Researcher: An aspartate on a helix of the target, a VapC toxin family PIN domain ribonuclease from Acidobacteriota, offers a charged side chain amid a largely hydrophobic site. The binder is a nanobody.

Target sequence: MSKWVLDSSAILAALQGEPGAERVEAVIGNSQASAVNIAEVFTKLAEAGQLNKHVLDDFYSLGIEIIDFDTDQARKTAELRPVTKHLGLSLGDRSCLALAMLTKATAVTADGAWKKITFCKVDVIR

Starting nanobody: DVQLVESGGGSVQAGGSLRLSCAASGKTSSIRIMGWFRQAPGKEREGVAAGSRFTGNTYYADSVKGRFTVSLDNAENTVYLQMNSLKPEDTALYYCAAIPGLLVGLLSPENVDYWGQGTQVTVSS

How do they meet?

Modeller: All structures and outcomes here are computed predictions, untested by experiment. Numbering is sequential along each chain, not an antibody scheme. That aspartate, target Asp58, hydrogen-bonds to binder Asn57 and to the CDR3 backbone. CDR3 leucines cover the nearby hydrophobic surface, while CDR1 and CDR2 reach target Glu25.

Researcher: The first round is Val104Lys in CDR3, where the valine's backbone hydrogen-bonds to target Asp58. What happens?

Modeller: It ranks worse than the start, which remains the incumbent. The variant has no reliable placement, so I can only suggest that a long, charged side chain unsettles the loop, even beside an acid.

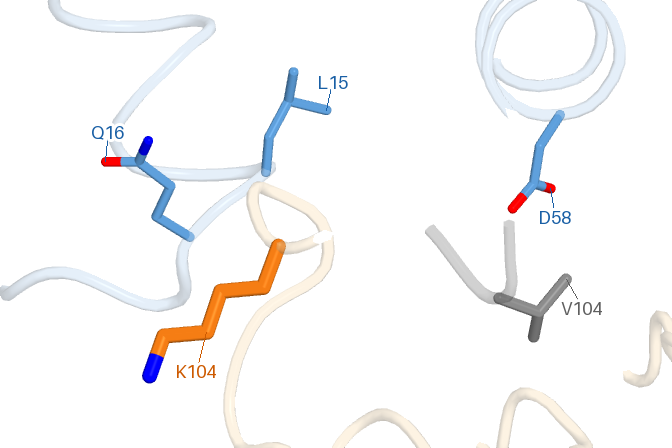
Val104Lys laid onto the earlier pose, with the old side chain gray, the new one orange, and target Leu15, Gln16 and Asp58 blue. Only one of the repeated predictions is pictured each time, with dashes for its possible hydrogen bonds; some don't hold up in repeat predictions, and the text doesn't count them.

Researcher: Binder Gly101, in CDR3, grazes target Ala14, Leu15, Gln16 and Gly17. How does Gly101Tyr fare?

Modeller: Far worse, and the pose becomes uncertain. There may be no room for a ring, or the loop may need glycine's backbone freedom.

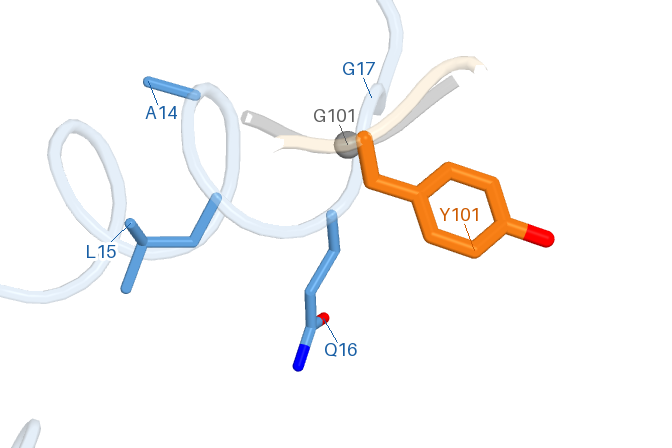
Gly101Tyr beside target Ala14, Leu15, Gln16 and Gly17.

Researcher: What about Val104Pro, at the valine whose backbone bonds to target Asp58?

Modeller: The ranking is about level, so valine stays. Proline rests against Asp58 but has no amide hydrogen to donate, and the backbone bonds from binder positions 104 and 105 both disappear. Its packing or rigidity may offset the loss.

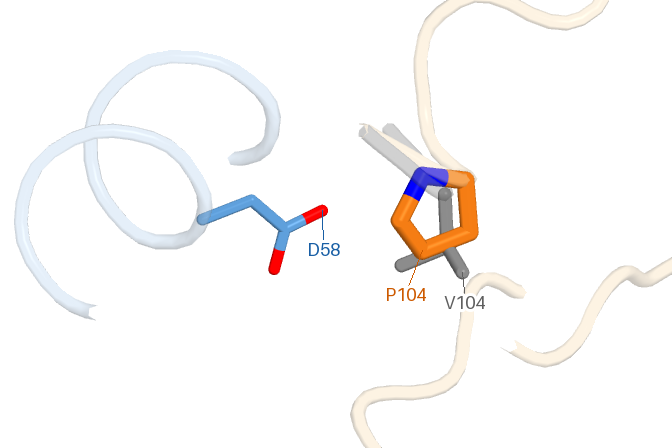
Val104Pro beside target Asp58.

Researcher: And Gly101Glu, replacing the glycine that skims target Ala14 through Gly17?

Modeller: That ranks far worse, with no dependable pose. Since an acid and an aromatic ring both suffer, the constraint is probably space or backbone shape.

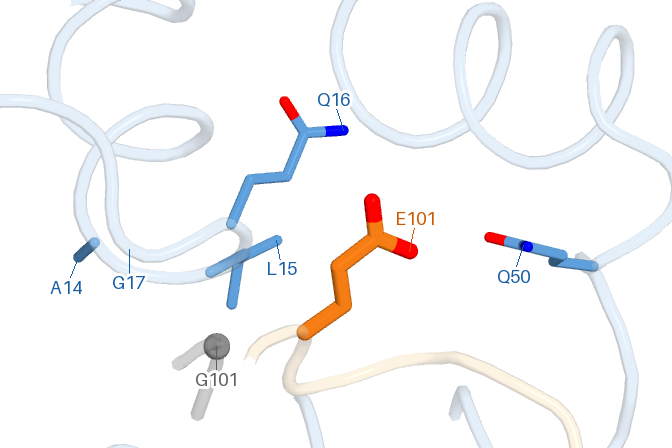
Gly101Glu with target Ala14 through Gly17 and Gln50.

Researcher: In CDR2, Phe54 lies against target Glu25 and Ile28. What does Phe54Trp do?

Modeller: The design ranks worse, and its contacts cannot be read with confidence. The larger indole may fit poorly where the phenyl ring sits.

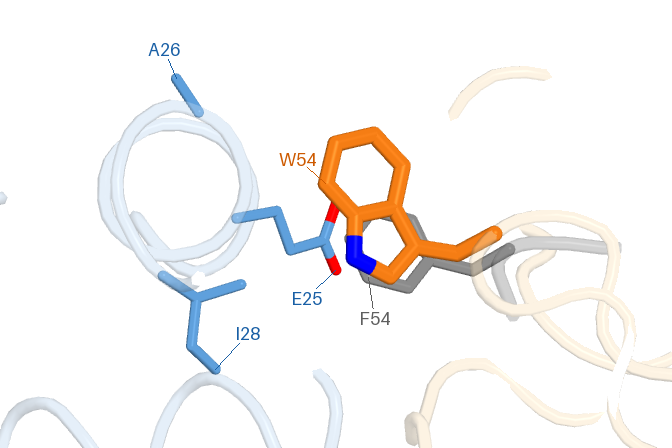
Phe54Trp with target Glu25, Ala26 and Ile28.

Researcher: CDR3's Leu102 touches target Ala14, Glu25 and Leu62, and its backbone bonds to that of Leu15. How about Leu102Arg?

Modeller: It ranks far worse and finds no clear placement. Although Glu25 offers an opposite charge, burying arginine against Ala14 and Leu62 is probably costly.

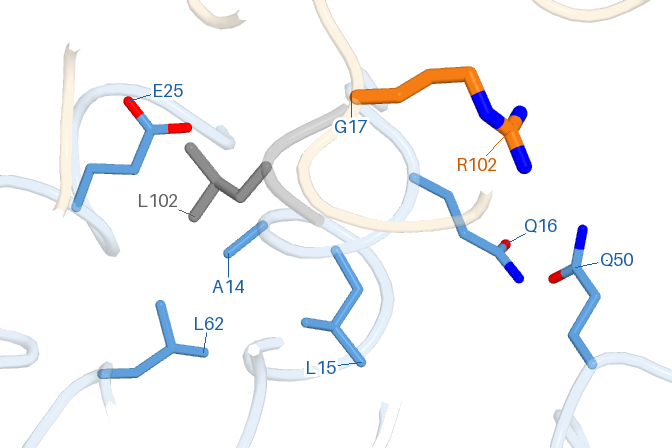
Leu102Arg with target residues including Ala14, Leu15, Glu25 and Leu62.

Researcher: Gly105 in CDR3 makes a backbone hydrogen bond to target Asp58. What comes of Gly105Ala?

Modeller: It ranks better and becomes the incumbent. Alanine keeps the bond and adds contact with target His54 and Val55. Its methyl group seems to fill a small gap against the helix.

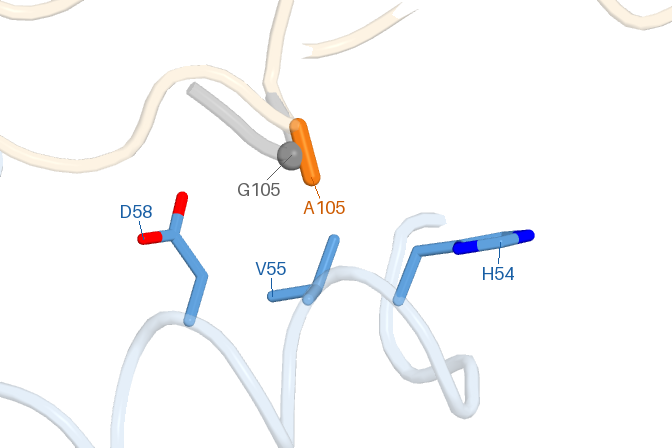
Gly105Ala with target His54, Val55 and Asp58.

Researcher: CDR3's Leu103 sits among target Leu15, Asp58, Phe59 and Leu62. Where does Leu103Gly rank?

Modeller: Far worse than the incumbent, with the pose in doubt. Removing the side chain presumably empties a hydrophobic pocket and loosens the loop.

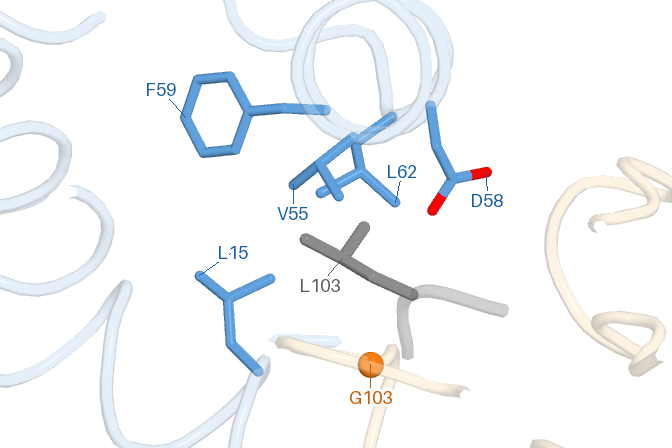
Leu103Gly with target Leu15, Val55, Asp58, Phe59 and Leu62.

Researcher: And Leu103Val, in that same pocket?

Modeller: This too ranks far worse, without a trustworthy pose. Valine is hydrophobic, but it is shorter and branches nearer the backbone, so it probably cannot reach as leucine does.

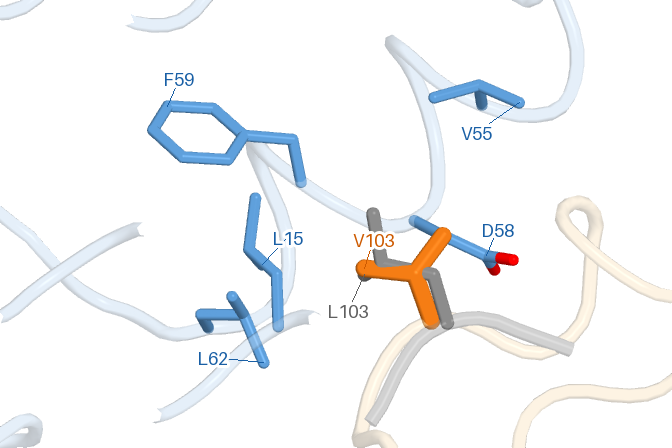
Leu103Val with target Leu15, Val55, Asp58, Phe59 and Leu62.

Researcher: Phe54Leu replaces the binder ring lying on target Glu25 and Ile28. What follows?

Modeller: A worse ranking. Leucine keeps Glu25 but loses Ile28. Taken with tryptophan, this suggests phenylalanine has the size and shape to span that surface.

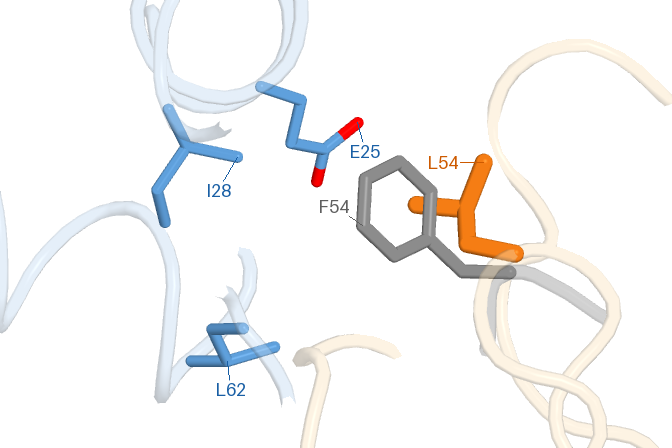
Phe54Leu with target Glu25, Ile28 and Leu62.

Researcher: What about Leu103Tyr, where leucine meets target Leu15, Asp58, Phe59 and Leu62?

Modeller: The variant ranks far worse and cannot be placed reliably. A rigid ring with a polar hydroxyl may be more than the pocket accommodates.

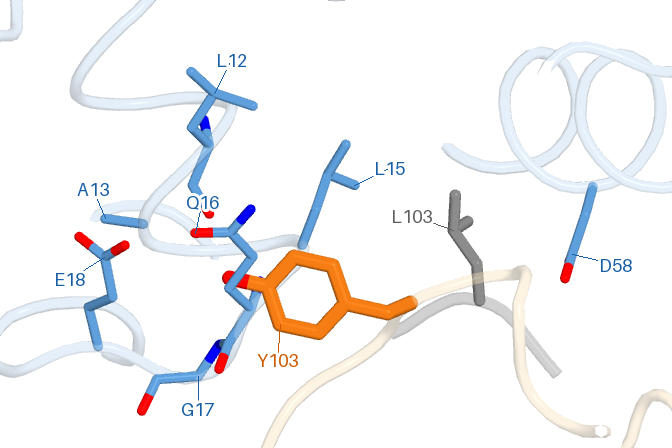
Leu103Tyr laid onto the earlier pose, with target residues including Leu12, Leu15, Gln16 and Asp58.

Researcher: In CDR1, Arg32 leans on target Glu25 and forms a salt bridge with it. How does Arg32Lys compare?

Modeller: It ranks better and is carried forward alongside Gly105Ala. Lysine keeps the salt bridge with less packing, and binder Phe54 gains contact with target Leu62. The slimmer cation may let that ring settle more closely.

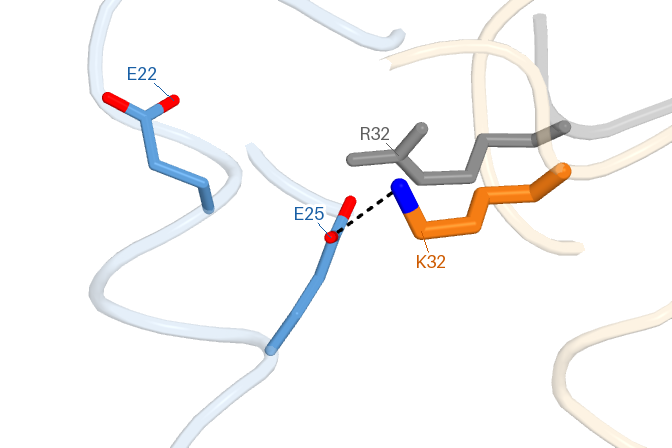
Arg32Lys with target Glu22 and Glu25.

Researcher: Binder Ala105 now touches target His54, Val55 and Asp58, keeping its backbone bond to Asp58. What does Ala105Leu give?

Modeller: A design that ranks worse. Leucine contacts target Gln50 and Val55 but gives up His54 and Asp58, including the bond, while binder Leu106 loses Gln50 and Val55. It appears to displace its neighbour, and a new backbone bond between binder Leu102 and target Ala14 does not seem to compensate.

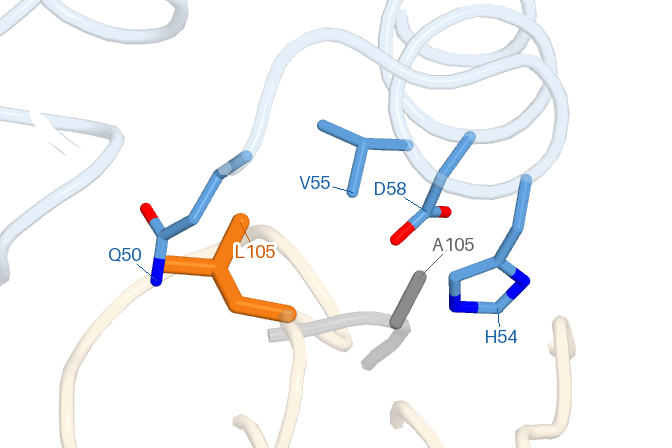
Ala105Leu with target Gln50, His54, Val55 and Asp58.

Researcher: How does Leu103Phe do in the pocket of target Leu15, Asp58, Phe59 and Leu62?

Modeller: It ranks far worse. The ring keeps Leu15, Asp58 and Phe59, gains target Leu45 and Val55, and loses Leu62. Those contacts alone don't explain so large a drop, but every mutation here points to a preference for leucine's shape.

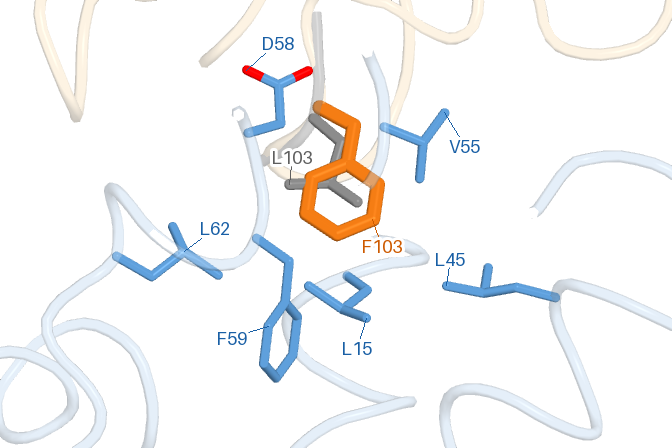
Leu103Phe with target Leu15, Leu45, Val55, Asp58, Phe59 and Leu62.

Researcher: This round puts Val104Pro into the current incumbent, whose valine backbone still bonds to target Asp58. What is the result?

Modeller: This time it ranks worse. Proline again trades its position's hydrogen bond for simple contact with Asp58. The contacts don't explain the difference, though a loop carrying Ala105 may tolerate further stiffening less well.

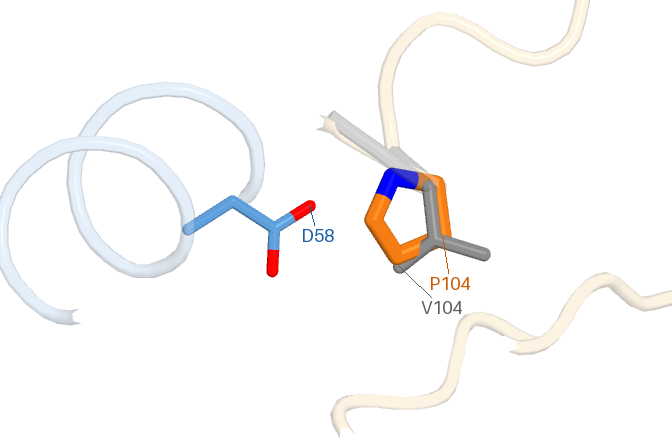
Val104Pro beside target Asp58.

Researcher: Pro100 in CDR3 only brushes target Leu15, Gln16 and Gly17. What about Pro100Arg?

Modeller: That ranks far better, making a new incumbent. Arginine itself has just faint contact with target Gly17 and Glu25, but binder Leu102 now nestles against target Leu15. Releasing proline's constraint may seat the loop better, and positive charge near Glu25 may help, although no new salt bridge appears. The contacts explain the gain only partly.

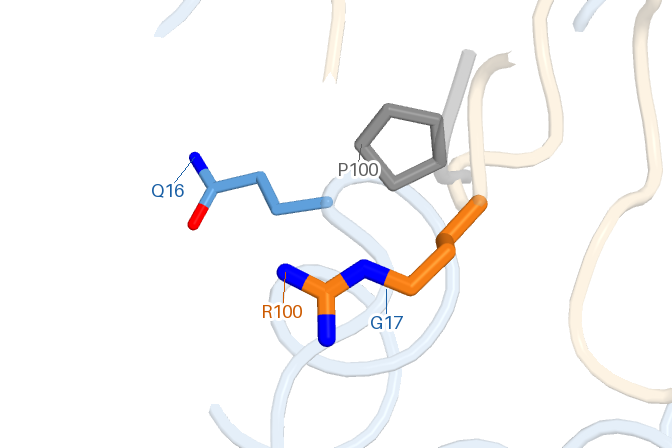
Pro100Arg with target Gln16 and Gly17.

Researcher: Further along CDR3, Val112 has no lasting contact with the target. How does Val112Ala rank?

Modeller: About the same, so valine is retained. Alanine makes no steady contact either, which probably explains the indifference.

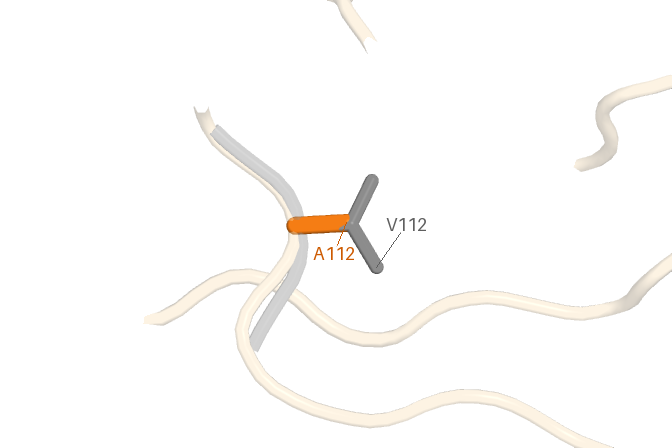
Val112Ala, with no target residue close enough to draw.

Researcher: And Ala105Gly, at the alanine that touches target His54 and Val55 and bonds to Asp58?

Modeller: The reversal ranks worse, so alanine stays. Glycine preserves the backbone bond but loses the packing, supporting the idea that the methyl group itself is useful.

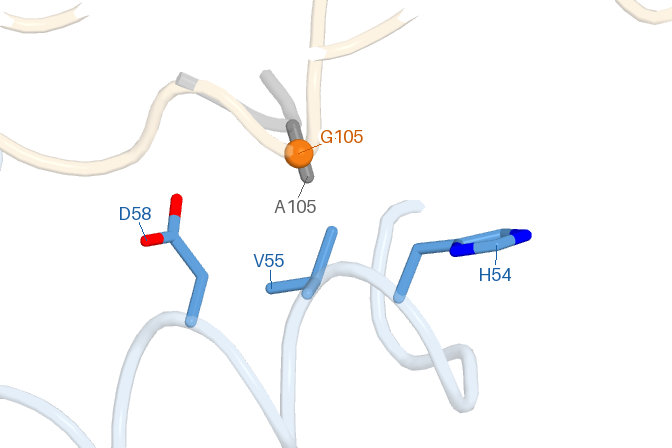
Ala105Gly with target His54, Val55 and Asp58.

Researcher: Which design is best overall?

Modeller: Arg32Lys/Pro100Arg/Gly105Ala, which ranks far better than the start and has a confidently predicted interface.

Final nanobody: DVQLVESGGGSVQAGGSLRLSCAASGKTSSIKIMGWFRQAPGKEREGVAAGSRFTGNTYYADSVKGRFTVSLDNAENTVYLQMNSLKPEDTALYYCAAIRGLLVALLSPENVDYWGQGTQVTVSS

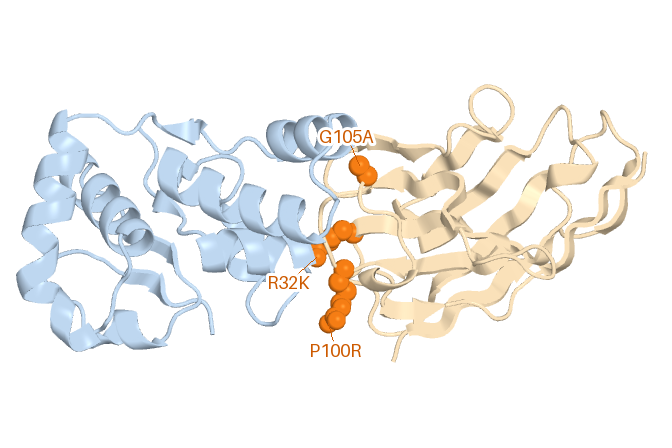
The final complex, with the target pale blue, the binder pale orange and the side chains that differ from the start as orange spheres.

Researcher: So what does this target want from a binder?

Modeller: The predictions favor a closely fitted, hydrophobic CDR3. Binder Leu102 and Leu103 cover the patch around target Leu15 and Leu62, and binder Leu106, never varied, meets target Gln50 and Val55. Target Asp58 takes hydrogen bonds from binder Asn57 and the backbone of Val104 and Ala105, with alanine suiting position 105 better than glycine or leucine.

Around target Glu25, the predictions favor lysine at binder position 32 for the salt bridge and phenylalanine at 54 for packing. They also prefer arginine to proline at 100, and glycine to tyrosine or glutamate at 101. They argue against positive charge at 102 or 104, proline at 104 in the improved design, and shorter or aromatic replacements for Leu103.